Target, a construct of human DNA polymerase kappa and DNA repair protein REV1: GPHMHKKSFFDKKRSERGSDAGSAGDGASNLAGAVEFNDVKTLLREWITTISDPMEEDILQVVKYCTDLIEEKDLEKLDLVIKYMKRLMQQSVESVWNMAFDFILDNVQVVLQQ

Starting design, an 80-residue minibinder of three helices: MSKKKRLMFSRLFRRLYRALIRLLRKIDPELAEKRAEMFEDIDEGLDEIFEEAEEKGLSEEEAEKAFEEVVKKVKKKMAR

Backbone model:
Amino acid sequence: GPHMHKKSFFDKKRSERGSDAGSAGDGASNLAGAVEFNDVKTLLREWITTISDPMEEDILQVVKYCTDLIEEKDLEKLDLVIKYMKRLMQQSVESVWNMAFDFILDNVQVVLQQ
Amino acid sequence: MSKKKRLMFSRLFRRLYRALIRLLRKIDPELAEKRAEMFEDIDEGLDEIFEEAEEKGLSEEEAEKAFEEVVKKVKKKMAR
């Protein structure tokens, strides 16, 4: 039979959710594209623990998610995403990335103080 | 760390700081330019560190020291 198209991680998550968005338990701002924090965590874990290459669409969605958090000044969630990424990177030998992503966090605070 | 994971982190790092700079440009263009130069210098330094690691085999401690020197150089440049 024909090869199935590889669905992006976030395309799969949208399909699994169906129609119901649920009520607003967090009081968080509306994030475009229905990307949820737990989905981002799951994707990052898959990237670090597997040999699969990330799809471009999923990288762009993670960037958009983080950008939306910055624009909404939700430093708490952005900090959690980056800290989770750092925790997963401790499973890797390249501590230099921990230092580089700390640099991003420092500069997020600069942006928010403007 | 595998070459694939390094390329993934490099791609993510670049896209994140460029997105941050794009937003900062809307607020404070002068600061955005200074921060953009800083991040580009850091990114270049990371590329050099990982290239050297492939050629010569750097320990984690050596790579960390090299990154600290990159940061020191960037700070000196920004103080001008």
């Amino acid at each position: 039979g024909p090869h199935m198209h590889k669905k992006s991680f976030f395309d799969k998550k949208r399909s699994e959710r169906g129609s119901d968005a649920g009520s607003a338990g967090d009081g968080a701002s509306n994030l475009a594209g229905a990307v949820e924090f737990n989905d981002v965590k799951t994707l990052l874990r898959e990237w670090i623990t597997t040999i699969s290459d990330p799809m471009e669409e999923d990288i762009l969605q993670v960037v958009k998610y983080c950008t939306d958090l910055i624009e909404e000044k939700d430093l708490e969630k952005l900090d959690l995403v980056i800290k989770y990424m750092k925790r997963l990177m401790q499973q890797s030998v390249e501590s230099v990335w921990n230092m580089a992503f700390d640099f991003i966090l420092d500069n997020v605070q600069v942006v928010l103080q403007q | 760390m595998s070459k694939k994971k390094r390329l993934m982190f490099s791609r993510l790092f670049r896209r994140l700081y460029r997105a941050l700079i794009r937003l900062l440009r809307k607020i404070d263009p002068e600061l955005a330019e200074k921060r953009a130069e800083m991040f580009e210098d850091i990114d270049e330094g990371l590329d050099e560190i990982f290239e050297e690691a492939e050629e010569k085999g750097l320990s984690e401690e050596e790579a960390e020291k090299a990154f600290e020197e990159v940061v020191k150089k960037v700070k000196k440049k920004m103080a001008r």

The site is a largely hydrophobic, helical surface of the target. The binder's first helix lies across it, from W47 to V111, while the second and third helices sit near V96, W97, M99 and F103. Nothing here is measured in a laboratory: both structures and outcomes are computed. Each mutant builds on the best design so far, and substitutions always refer to the binder.

What do F13->Y, R15->I, E60->Q and V71->F do together? F13 rests against the target's W97, A100, F101 and I104. R15 forms a salt bridge with E56 and touches L60 and V63, E60 hydrogen-bonds to S95, and V71 has no lasting contact.

Prediction: The mutant outperforms in silico, and all four substitutions carry forward. Y13 keeps the same neighbors, I15 touches V63, Q60 hydrogen-bonds to the backbone of Q90 and S92, and F71 reaches F103. The new aromatic pairing may help, but its share cannot be separated.

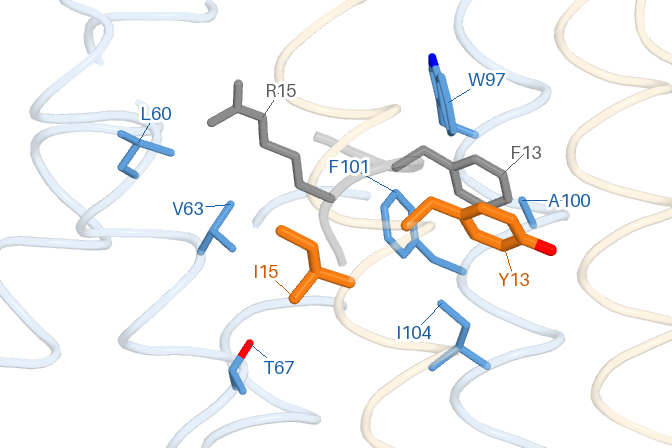
F13->Y and R15->I near the target's V63, W97, F101 and I104, with old side chains gray, new ones orange and target residues blue. In every panel, a dashed line is a polar contact in that particular model; some don't hold up in repeat predictions, and the text doesn't count them.

How does the design respond to R22->Q, R35->Y, F50->N and E68->R? R22 pairs with the target's E71, R35 hydrogen-bonds to N107, F50 covers V93, V96 and W97, and E68 grazes M99.

Prediction: The set is predicted to be harmful. Y35 keeps a hydrogen bond to N107 and adds F103 and I104, while R68 still grazes M99. However, Q22 loses the salt bridge and N50 gives up the hydrophobic patch. Either loss could contribute.

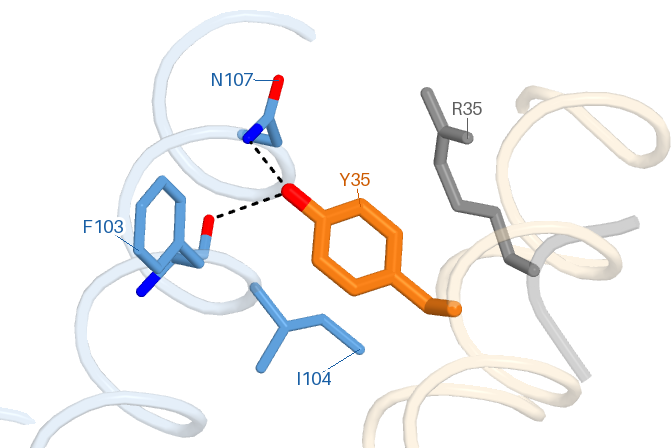
R35->Y beside the target's F103, I104 and N107.

What follows from S2->D, L31->T and F39->E? S2, near the binder's N-terminus, brushes the target's D53. In the second helix, L31 brushes V110 and F39 leans on F103, I104 and N107.

Prediction: The mutant underperforms badly in silico, with no reliable binding arrangement. A plausible cause is the charge of E39 against a greasy surface, though D2 might also repel D53.

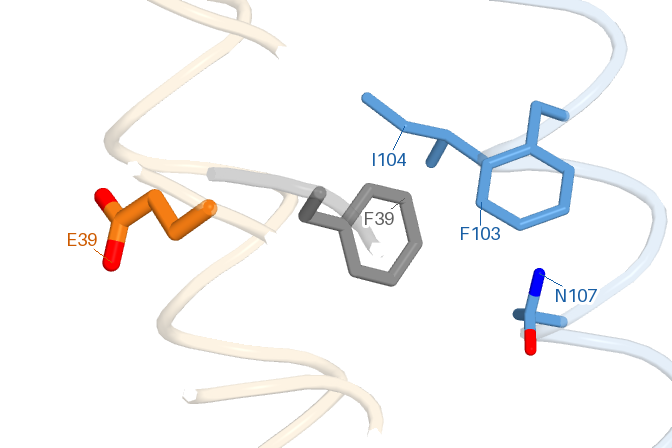
F39->E near the target's F103, I104 and N107, with the mutant overlaid on the earlier pose.

What about R35->M alone? The arginine lies against the target's N107 and hydrogen-bonds to it.

Prediction: This substitution is expected to reduce affinity. M35 touches I104 and N107 but makes no hydrogen bond. Both replacements tried here remove a positive charge near the target's D106, so arginine's charged tip may matter more than extra packing.

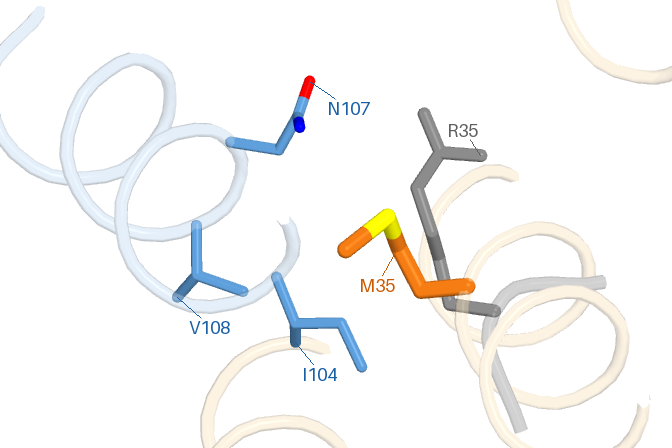
R35->M beside the target's I104, N107 and V108.

What happens with F67->A? This ring on the third helix covers the target's V96, M99 and A100.

Prediction: The change is predicted to destabilize the complex. A67 reaches only V96. The binder's E68 and F71 now pack against M99, but apparently cannot make up for the hydrophobic bulk removed.

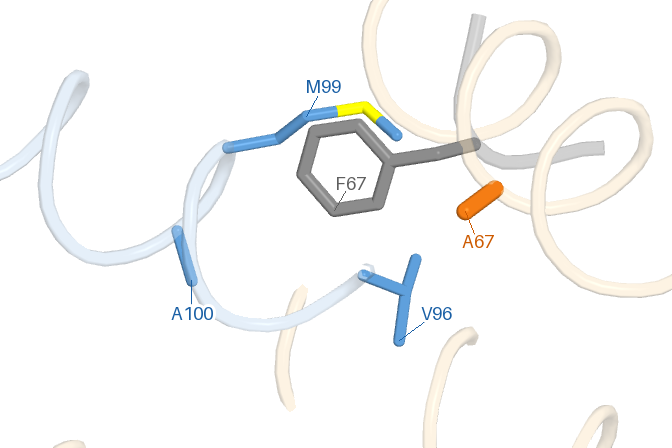
F67->A opposite the target's V96, M99 and A100.

How does S59->I fare? The serine sits in the loop before the third helix and only skims the target's V93.

Prediction: It underperforms in silico. I59 also just skims V93, so the contacts do not explain the result. Serine often caps the start of a helix, and the cost may lie within the binder.

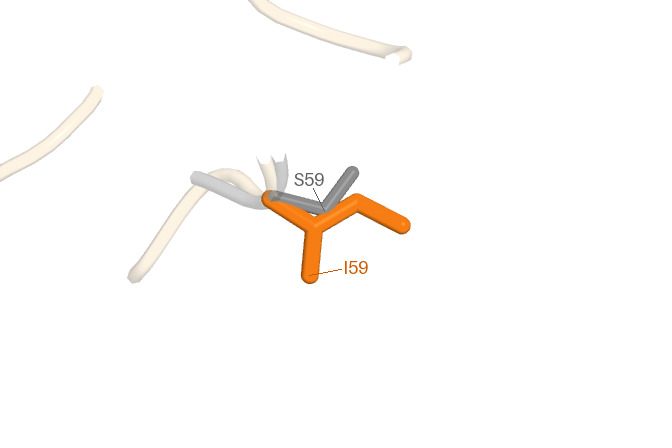
S59->I, with no target residue close enough to be drawn.

What is the effect of R6->Y, F9->V and A63->V? F9, in the first helix, nestles among the target's I48, M85, M89 and W97. R6 lightly touches W97, and A63 lightly touches V93 and V96.

Prediction: Together they are expected to reduce affinity. Y6 hydrogen-bonds to E94 and lies against V96 and W97. V9 contacts W47, M89, W97 and F101, leaving I48 and M85, and V63 makes no lasting contact. New contacts do not guarantee a gain, and no single substitution can be blamed.

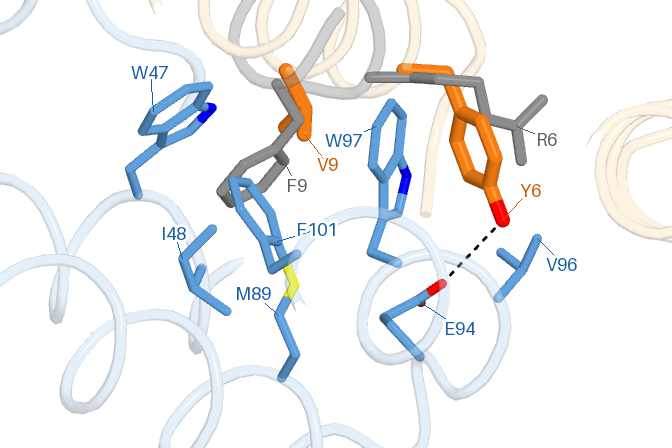
F9->V and R6->Y near the target's W47, M89, E94 and W97.

Where do K4->L, F9->M, L16->E and E64->I lead? K4 lies against the target's D53, F9 among I48, M85, M89 and W97, and L16 against C66. E64 hydrogen-bonds to S95.

Prediction: The combination is predicted to be very harmful, and the binder cannot be placed with confidence. E16 is a likely culprit, since burying a carboxylate among hydrophobic residues costs its favorable contact with water.

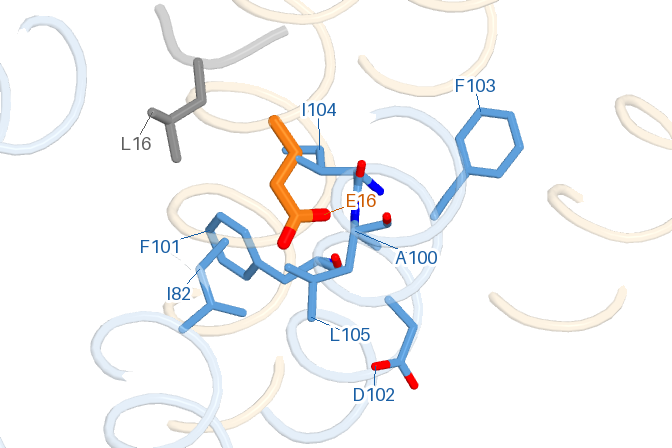
L16->E near the target's I82, F101 and I104, with the mutant superposed on the earlier pose.

What comes of L12->A, L16->I, A19->P and F71->R? Along the first helix, L12 touches the target's V63, M85 and F101, L16 touches C66, and A19 touches I70. F71 meets F103.

Prediction: These changes are predicted to destabilize the complex severely, leaving no dependable structure for it. Proline could break the main binding helix, alanine could leave a cavity, and arginine replaces an aromatic contact with a charge. Their effects cannot be untangled.

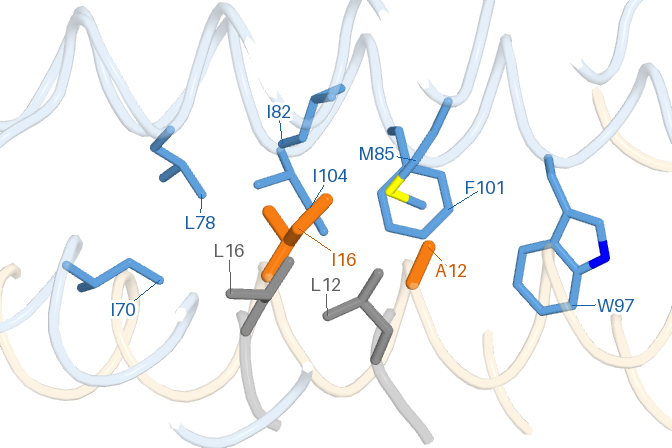
L16->I and L12->A near the target's I70, M85 and F101, with the mutant overlaid on the earlier pose.

How do F9->R, I27->R and A63->I play out? F9 sits among the target's I48, M85, M89 and W97, I27 touches Q114, and A63 is at the fringe of V93 and V96.

Prediction: The set is predicted to be harmless but brings no gain, so it is not kept. The binder shifts position. R9 retains only M89, R27 hydrogen-bonds to the backbone of V111, and I63 packs against V93. The binder's R11 also trades E56 for D53 as its salt-bridge partner. The rearrangement may offset the lost ring.

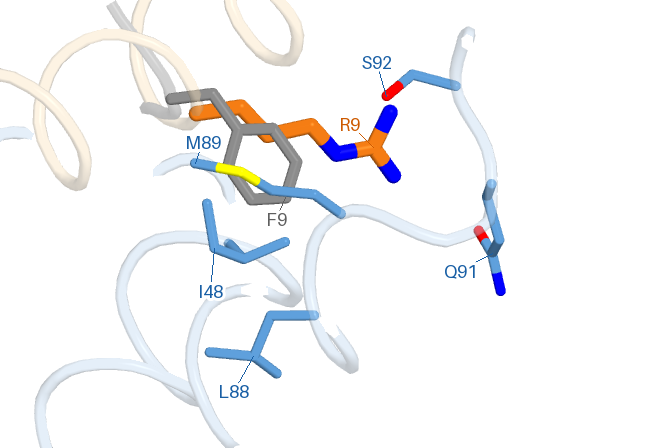
F9->R near the target's I48, L88 and M89, with the old binder superposed on the new pose.

What do R6->Q, L16->E and F71->V bring? R6 grazes the target's W97, L16 rests on C66, and F71 on F103.

Prediction: Affinity is expected to fall sharply, and no trustworthy complex emerges. Glutamate at 16 again accompanies a collapse. Valine at 71 was tolerated in the starting design, which points further toward E16 without isolating it.

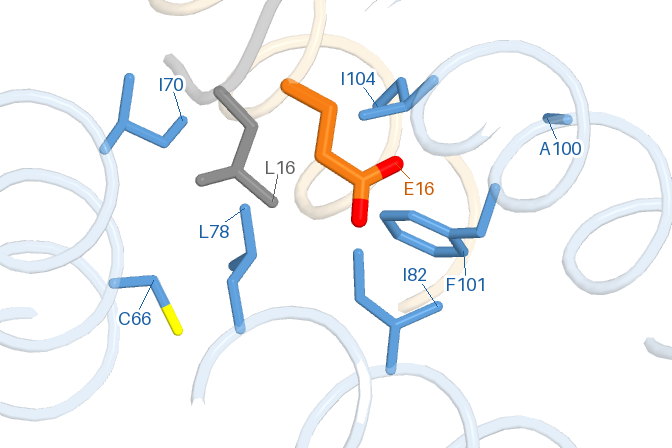
L16->E among the target's C66, I70, L78 and I104, with the mutant overlaid on the earlier pose.

What results from S2->I, Y13->K and E68->S? Y13 is surrounded by the target's W97, A100, F101 and I104, while S2 and E68 have glancing contacts with D53 and M99, respectively.

Prediction: The mutant underperforms by a wide margin in silico, and its placement is uncertain. K13 is the likeliest cause, because it swaps a well-packed ring for a charge in a nonpolar pocket.

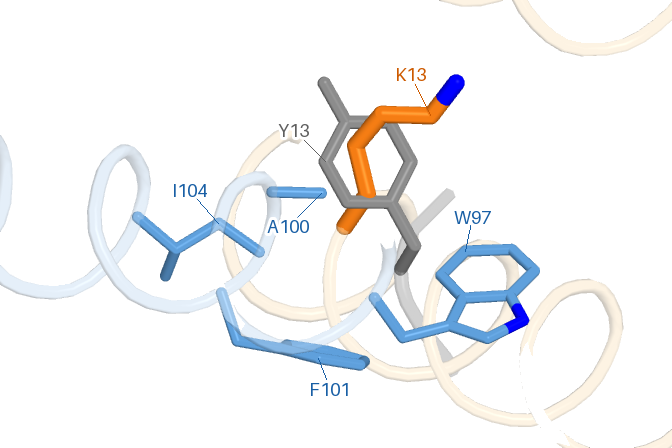
Y13->K among the target's W97, A100, F101 and I104, with the mutant superposed on the earlier pose.

And L16->V, A53->I, F67->H and F71->D? L16 contacts the target's C66, and A53 skims V93. F67 covers V96, M99 and A100, and F71 meets F103.

Prediction: They are predicted to be strongly harmful, with no credible docking. Both third-helix rings give way to more polar groups, and valine is shorter than leucine and less suited to a helix. Every mutant altered at 16 has fared very poorly, though always with other substitutions present.

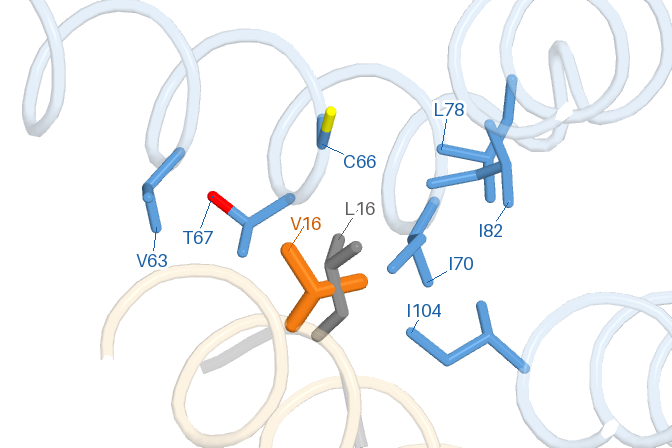
L16->V near the target's C66, I70, L78 and I104.

What do M8->F, Y13->F and M38->G accomplish? M8 touches the target's W47 and I59, Y13 contacts W97, A100, F101 and I104, and M38 lies on F103.

Prediction: The trio is predicted to stabilize the complex and becomes the best design so far. F8 adds L44 and V62 to its neighbors, F13 restores the starting residue with the same contacts, and G38 nearly lets go of F103. Fuller packing at 8 is a plausible reason, although dropping the hydroxyl at 13 could also help.

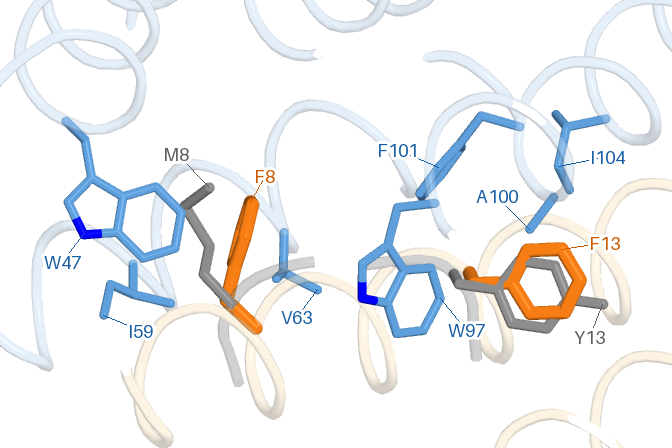
Y13->F and M8->F near the target's W47, I59, W97 and F101.

How does E64->I do by itself? This third-helix glutamate hydrogen-bonds to the target's S95.

Prediction: It is predicted to be harmless, performing about as before, and is not adopted. I64 exchanges the hydrogen bond for contact with V96. This suggests that the bond is dispensable, and that I64 alone does not account for the earlier collapse that included it.

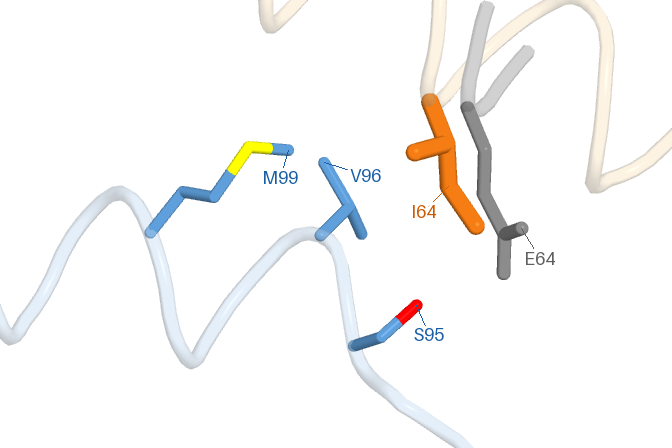
E64->I beside the target's S95, V96 and M99.

What does E64->N do at the same position, where glutamate hydrogen-bonds to the target's S95?

Prediction: The substitution is predicted to be helpful and is kept. N64 only brushes S95. Elsewhere, the binder's K75 gains contact with F103, while F67 loses M99 and A100. These contacts do not clearly explain the gain, and removing the charge seems insufficient, since isoleucine does that too.

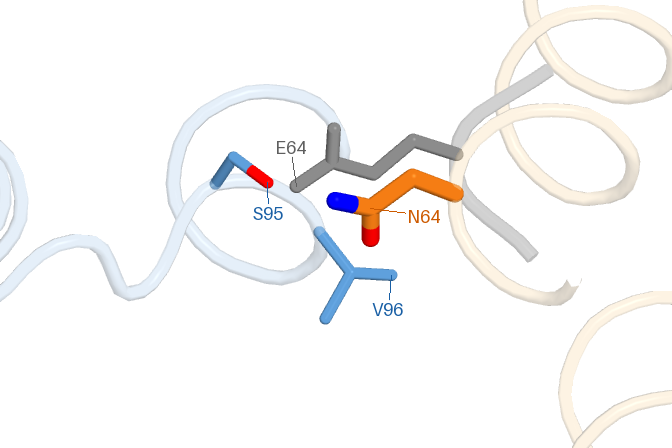
E64->N beside the target's S95 and V96.

This mutant is the best design overall. It carries M8->F, R15->I, M38->G, E60->Q, E64->N and V71->F, has a confidently modelled interface, and far outperforms the starting design in silico.

Final design: MSKKKRLFFSRLFRILYRALIRLLRKIDPELAEKRAEGFEDIDEGLDEIFEEAEEKGLSQEEANKAFEEVFKKVKKKMAR

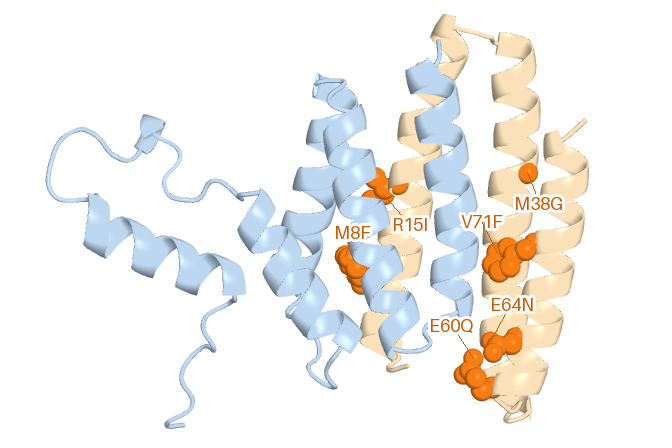
The final complex, with the target pale blue, the binder pale orange and side chains that differ from the start as orange spheres.

For this target, the predictions favor an unbroken first helix with a hydrophobic face. Phenylalanine at binder position 8 fits against the target's L44, W47, I59 and V62, and an aromatic ring at 13 fits among W97, A100, F101 and I104. Leucines at 12 and 16 cover the surface around C66. F9 packs extensively, although a mutant with arginine there holds level in a shifted pose.

The other helices appear to supply supporting rings: F50 on the target's W97, F67 on V96 and F71 on M99, A100 and F103. At the rim, the predictions favor arginine at 35, which ends up paired with D106, serine at 59 and asparagine at 64. They argue against shrinking F67 and, less directly, against charges at 13, 16, 39 or 71 and proline within the first helix, since those appear only in combination with other substitutions.